# A helical minibinder against an acyl carrier protein

The starting design is a 94-residue minibinder that lays its third helix across an acyl carrier protein from Hyphomicrobiales. All structures and binding effects described here are computed predictions, and none has been measured.

Target sequence: MSDYSILDITTPVAGYIRRIGELDDDVVVAGGSNIAEDLGIDSLARIDLVVLIEKHFDVVFDEAEMVEVTTVQELFDVIQRALAGR

Starting binder sequence: SEEIIAAKEAEAAVLLDELDEAFAGVEEGPEEAEARADELDERIREVQDDFDEAIEAAPRSERRELEEAVFKIMVRVRLRLNRLYREVEEVRNQ

Backbone model:
């Protein structure tokens, strides 16, 4: 069982989201945030985000789960499941 | 926009089949599989570029639907490409 905290996932992911979305410092990245609609991250940037995260954590994402991800919390959940299945 | 999405789904299905074929051959020929992956990577980028052009040409009312379709169709393709490269690396490091 890997010994990691939720912050080991949320901190780098929020950083990638902020960089890719070019978010102002005052924009809140919350679990309920819709990645495209609330954070303004277009489709190609969302694909780049997923690929960067997969590389960062050195995991293989479930394709069927990832195609359904729309919110930040859903993205965290897919990452957590991928890490647990390693 | 339904016709555009269906056409891109068909293109993606071809790419996914070719990625699966390359993946099946990695153990026997990792260098050949990597060369195939590089070729597929270039075709994937062309498909993404064509999709992006279709979004830009579309009426504003349809762009959100097309954006979501791009993500759903192409994230599968990109993830499978990454799996192929990872398998090549694993076989080479054995």
């Amino acid at each position: 069982m890997s010994d990691y905290s939720i912050l080991d996932i949320t901190t780098p992911v929020a950083g990638y989201i902020r960089r890719i979305g070019e978010l102002d410092d005052d924009v809140v990245v919350a679990g309920g945030s819709n990645i495209a609609e609330d954070l303004g991250i277009d489709s190609l940037a969302r694909i780049d985000l997923v690929v960067l995260i997969e590389k960062h954590f050195d995991v293989v994402f479930d394709e069927a789960e990832m195609v359904e991800v729309t919110t930040v919390q859903e993205l965290f959940d897919v990452i957590q499941r991928a890490l647990a299945g390693r | 926009s339904e016709e555009i999405i269906a056409a891109k789904e068909a293109e993606a299905a071809v790419l996914l089949d070719e990625l699966d074929e390359a993946f099946a051959g990695v153990e026997e020929g990792p260098e050949e599989a990597e060369a195939r992956a590089d070729e597929l990577d270039e075709r994937i980028r062309e498909v993404q570029d064509d999709f992006d052009e279709a979004i830009e040409a579309a009426p504003r009312s349809e762009r959100r639907e097309l954006e979501e379709a791009v993500f759903k169709i192409m994230v599968r393709v990109r993830l499978r490409l990454n799996r192929l490269y990872r398998e090549v690396e694993e076989v080479r490091n054995q």

In the middle of helix 3, binder F71, V75 and L79 cover a hydrophobic patch that includes target I47, V50, F61, M66 and V67. Toward the start of that helix, binder E67 hydrogen-bonds to target S43, while binder Q48 and D52 on helix 2 lean against target L44. Salt bridges border the patch, joining binder R64 to target E37, binder E68 to target R46, binder R76 and R80 to target E63, and binder R86 to target D58.

Each variant is built on the current lead, the best design so far, and compared with it.

## Arginines along helix 3

Grafting R64K, R80L and R83Y onto the starting design greatly loosens its predicted grip on the target. Binder K64 keeps the salt bridge to target E37, and Y83 rests against target V60 as the arginine did. L80, however, gives up the bridge to target E63 and finds no lasting partner. That lost charge pair is a likely cause, although the three mutations are not separated here. None is kept.

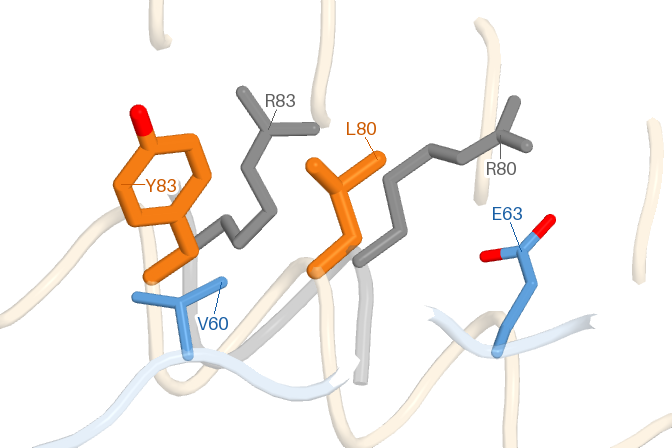
R83Y and R80L near target V60 and E63, with old side chains in gray, new ones in orange and target residues in blue. The close-ups each come from a single predicted structure, whose polar contacts are dashed; the discussion ignores those that don't recur across predictions.

Following R86H, the complex shows essentially unchanged predicted binding. The histidine stays against target V60 but loses the salt bridge to target D58, which suggests that this pair at the edge of the site adds little. The current lead retains R86.

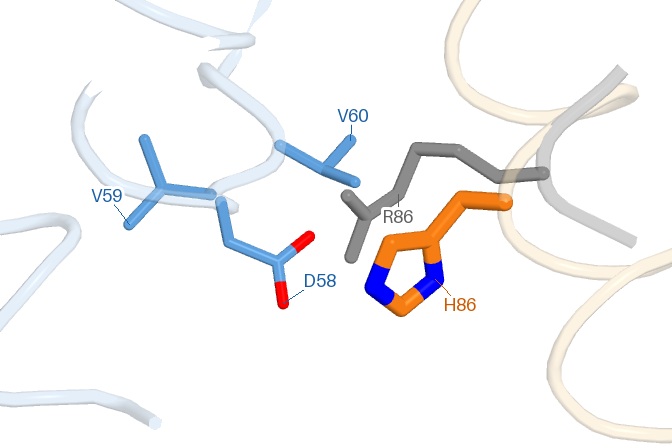
R86H beside target D58, V59 and V60.

## The middle of helix 3

With K72Y, M74Y and L79R, predicted binding goes down sharply. Binder Y72 gains contact with target E63, A64 and V67, while Y74, like the methionine, only grazes target I47. R79 trades the leucine's hydrophobic contacts for salt bridges to target E54 and E63 and a hydrogen bond to the backbone of target F61. The binder shifts, and its E67 lets go of target S43. Placing a charge on the hydrophobic patch may cost more than the new bonds repay, but the tyrosines could share the blame. The set is dropped.

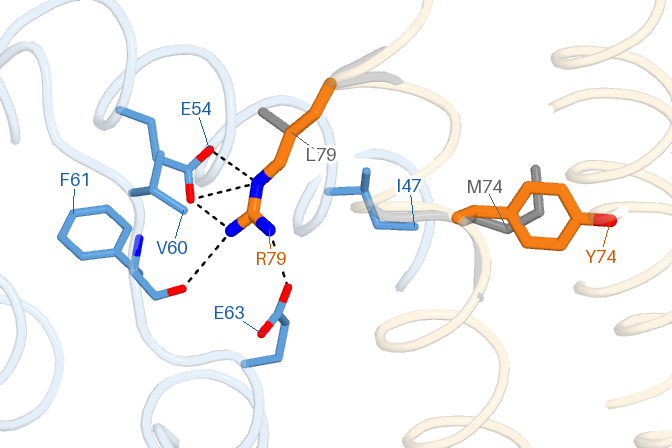
L79R and M74Y with target I47, E54, V60, F61 and E63, the old binder overlaid on the new pose.

With E27R, F71D and L79W in place, the binder is expected to bind less well. Binder position 27, on helix 1, has no stable target contact before or after. D71 pairs with target R46 but abandons the ring's contacts with target I47, V50 and V67, while W79 keeps the leucine's partners and also reaches target I47. The pose moves, and helix 2 loses target L44. Removal of the phenyl ring is a reasonable suspect, though it is not isolated here, and the current lead stands.

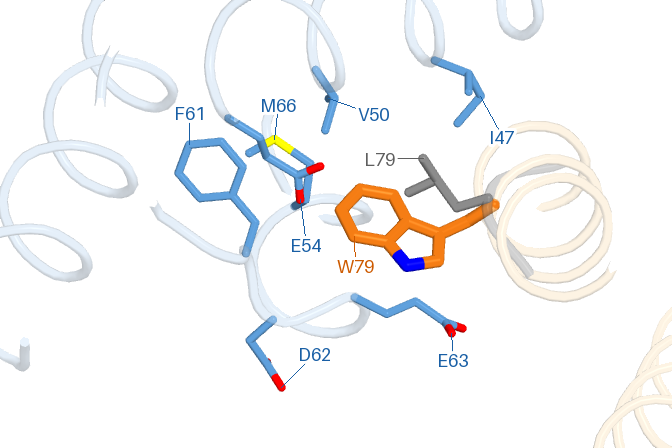
L79W among target I47, V50, F61, E63 and M66, the old binder overlaid on the new pose.

## The charged border

Carrying R80Y alone, the binder is severely impaired in modelled binding relative to the current lead. The tyrosine cannot form the salt bridge to target E63 and settles on nothing else. Binder E68 also parts from target R46, and binder L79 from target M66. Both uncharged replacements at position 80 accompany large losses, which suggests that a positive charge there helps to seat the helix.

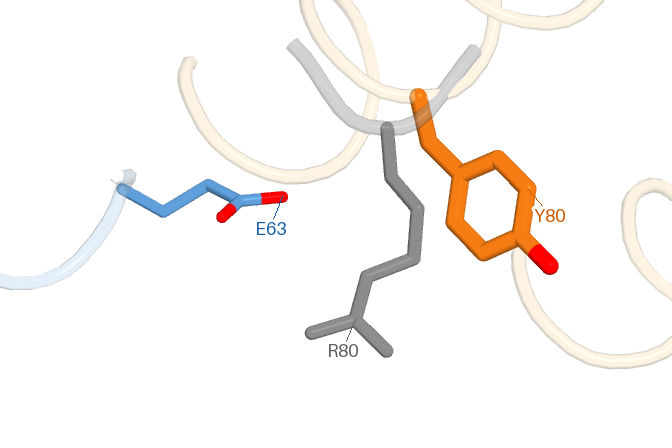
R80Y opposite target E63.

The computed affinity of the R64H variant, set against the current lead, comes out about even. The salt bridge to target E37 dwindles to a glancing contact. Exposed charge pairs compete with water and often contribute little, as seems to be the case here. R64 stays.

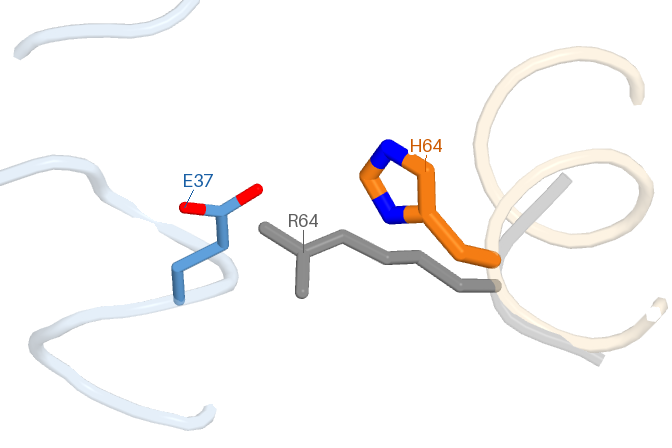
R64H opposite target E37.

Introducing E68K into the current lead loosens its predicted grip. The binder's glutamate pairs with target R46, whereas the lysine carries the same charge as that arginine and only brushes target S43. Binder L79 also loses contact with target E63 and M66, so the disturbance may spread along the helix. The mutation is discarded.

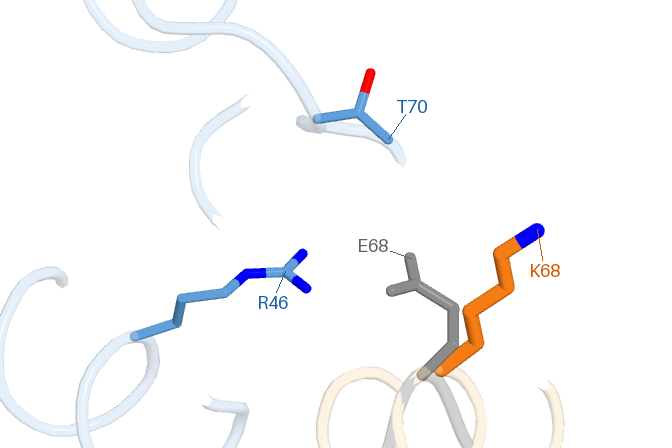
Binder mutation E68K near target R46 and T70.

Following K72V, N82E and R83F, the complex shows badly impaired predicted binding. The binder can no longer be placed reliably, so there are no new contacts to interpret. In the current lead, K72 skims target V67 and E68, N82 hydrogen-bonds to target E54, and R83 lies against target V60. A glutamate facing target E54, together with the removal of two positive charges, probably suits this acidic surface poorly. None of the three is retained.

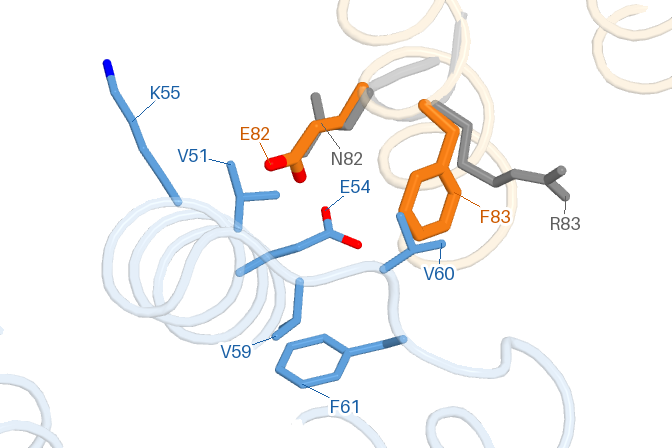
R83F and N82E near target V51, E54, K55 and V60, the variant overlaid on the earlier design's pose.

With E68Y, predicted binding goes down. Like the lysine, the tyrosine gives up target R46 and makes only faint contact with target S43, and neighboring binder E67 again fits less closely against that serine. Since a neutral and a positive replacement both fall behind, loss of the acid is a simpler explanation than repulsion alone. The binder keeps E68.

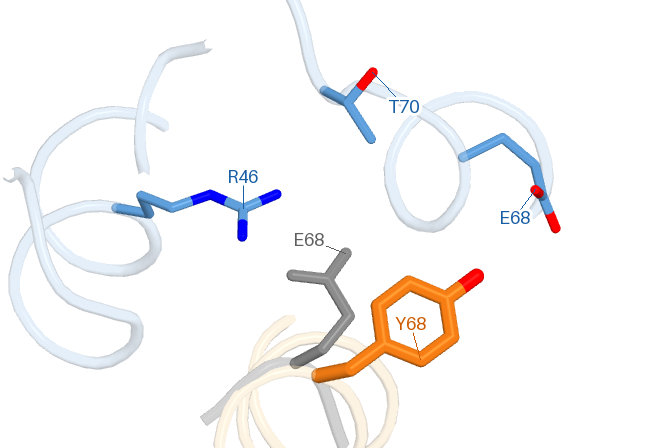
Binder mutation E68Y with the target's R46, E68 and T70.

With R76K in place, the binder is expected to bind about as well as before. The lysine still lies against target E63, but the salt bridge to it and the contact with target V67 are gone. Binder R76 and R80 share an acidic partner, yet the bridge from position 76 appears dispensable. The current lead is unchanged.

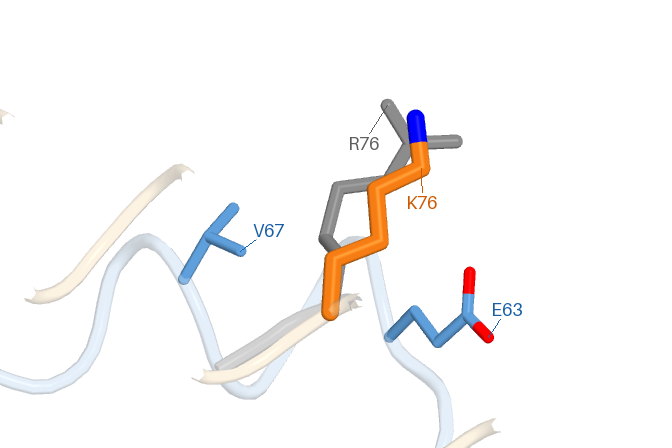
R76K beside target E63 and V67.

## The face toward target S43 and V50

Carrying V75A, the binder is greatly impaired in predicted binding. Valine fits against target V50 and V67, whereas alanine hardly reaches target I47 and V67, and binder L79 loses target F61 as well. The smaller side chain probably leaves a gap in the hydrophobic center, so V75 stays.

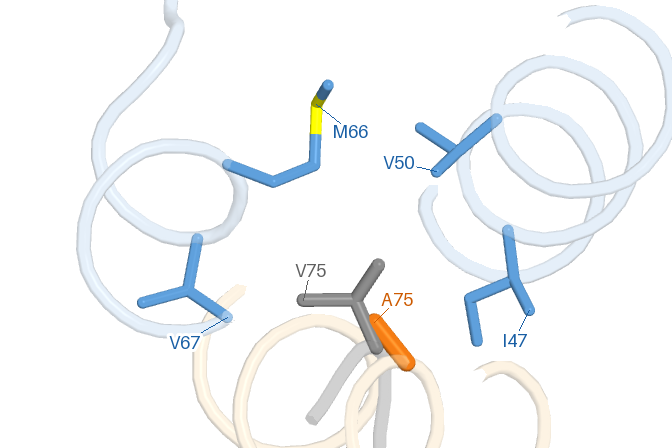
V75A among target I47, V50, M66 and V67.

The modelled affinity of the F71Q variant comes out far behind that of the current lead. The phenylalanine spans target R46, I47, V50 and V67, while the glutamine turns to target S43 and hydrogen-bonds to its backbone. As in the variant containing F71D, the pose shifts and helix 2 leaves target L44. A polar side chain apparently cannot replace the ring's broad nonpolar surface.

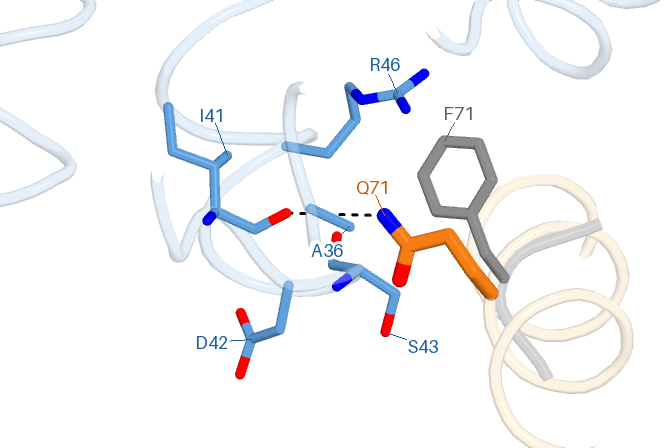
F71Q near target D42, S43 and R46, the old binder overlaid on the new pose.

Grafting E67I onto the current lead greatly weakens its computed hold on the target. The glutamate hydrogen-bonds to both the side chain and the backbone of target S43. Isoleucine has no polar side-chain atoms and bonds to the serine only through its own backbone. Target S43 sits at the start of a helix, where exposed backbone amides welcome a carboxylate, which may explain the size of the loss. E67 is kept.

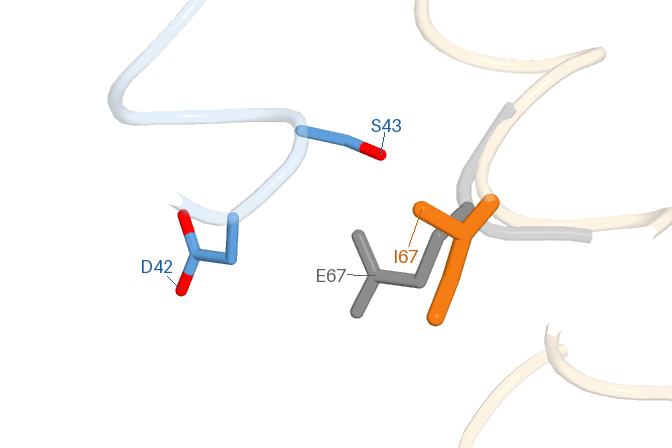
E67I beside target D42 and S43.

## Helix 3 and the surrounding surface

Following R76V, the complex shows improved predicted binding. The valine touches target E63 without the arginine's salt bridge or its contact with target V67, and binder R80 now nestles against E63 as well as pairing with it. Lysine also lost the bridge but brought no gain, so the benefit may come from a short side chain leaving room for R80. This variant becomes the current lead.

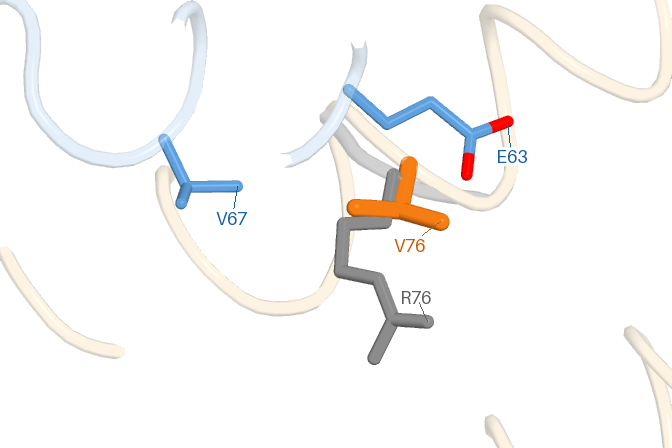
R76V beside target E63 and V67.

With F71L added to the new lead, predicted binding goes down steeply. No trustworthy bound arrangement emerges, so the leucine's contacts are unknown. Taken with the aspartate and glutamine variants, the result suggests that hydrophobicity alone is insufficient and that the size and flat shape of the ring matter. F71 remains.

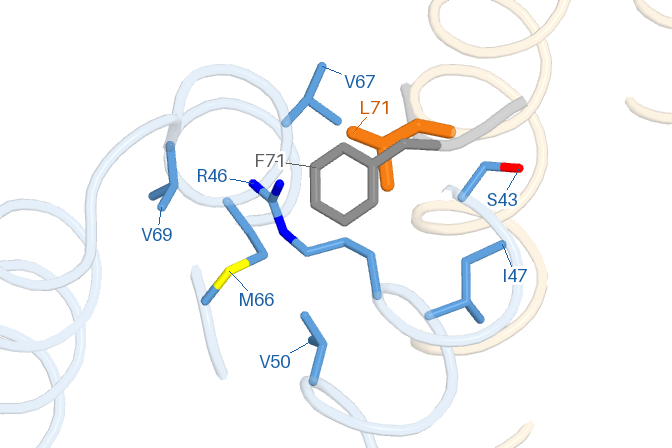
F71L with target R46, I47, V50, M66 and V67.

With E27R, R63H and E90R in place, the binder is expected to bind better than the current lead. None of these binder positions holds a lasting target contact before or after. Elsewhere, binder K72 gains a salt bridge to target E68, N82 meets target V51, and L79 exchanges target F61 for E54. Direct contacts do not explain the gain, though a less negative binder may suit this acidic target. No single mutation can be credited, and all three are carried forward.

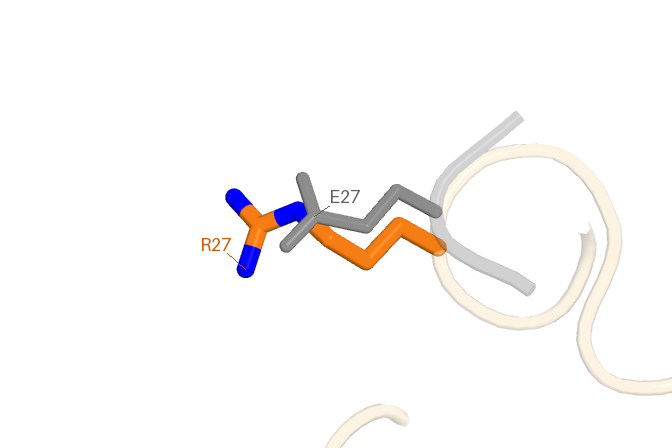
E27R on the binder, with no target residue near enough to be drawn.

## The whole interface

The best design overall carries E27R, R63H, R76V and E90R. Its interface is modelled with confidence, and it is predicted to bind better than the starting design.

Final binder sequence: SEEIIAAKEAEAAVLLDELDEAFAGVREGPEEAEARADELDERIREVQDDFDEAIEAAPRSEHRELEEAVFKIMVVVRLRLNRLYREVERVRNQ

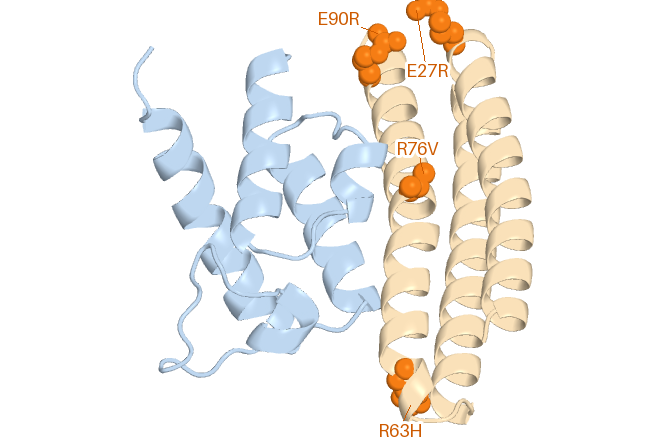
The final complex, with the target in pale blue, the binder in pale orange and side chains that differ from the start as orange spheres.

The predictions favor a helix with a closely fitted hydrophobic center: phenylalanine at binder position 71, valine at 75 and, on the weaker evidence of combined mutations, leucine at 79. Around it they favor glutamate at 67 for target S43, arginine at 80 for target E63, and a compact valine at 76. Glutamate is also preferred at binder position 68, although its bridge to target R46 is not among the final design's contacts.

Binder positions 64 and 86 each tolerate histidine, but positive charge seems generally well suited to the far end of the helix, where the final R83 and R86 pair with the acidic group of target E54, D58 and E63. The changes to avoid are replacing the ring at binder position 71, shrinking 75, removing the charges at 67, 68 or 80, and probably placing a charge on the hydrophobic patch.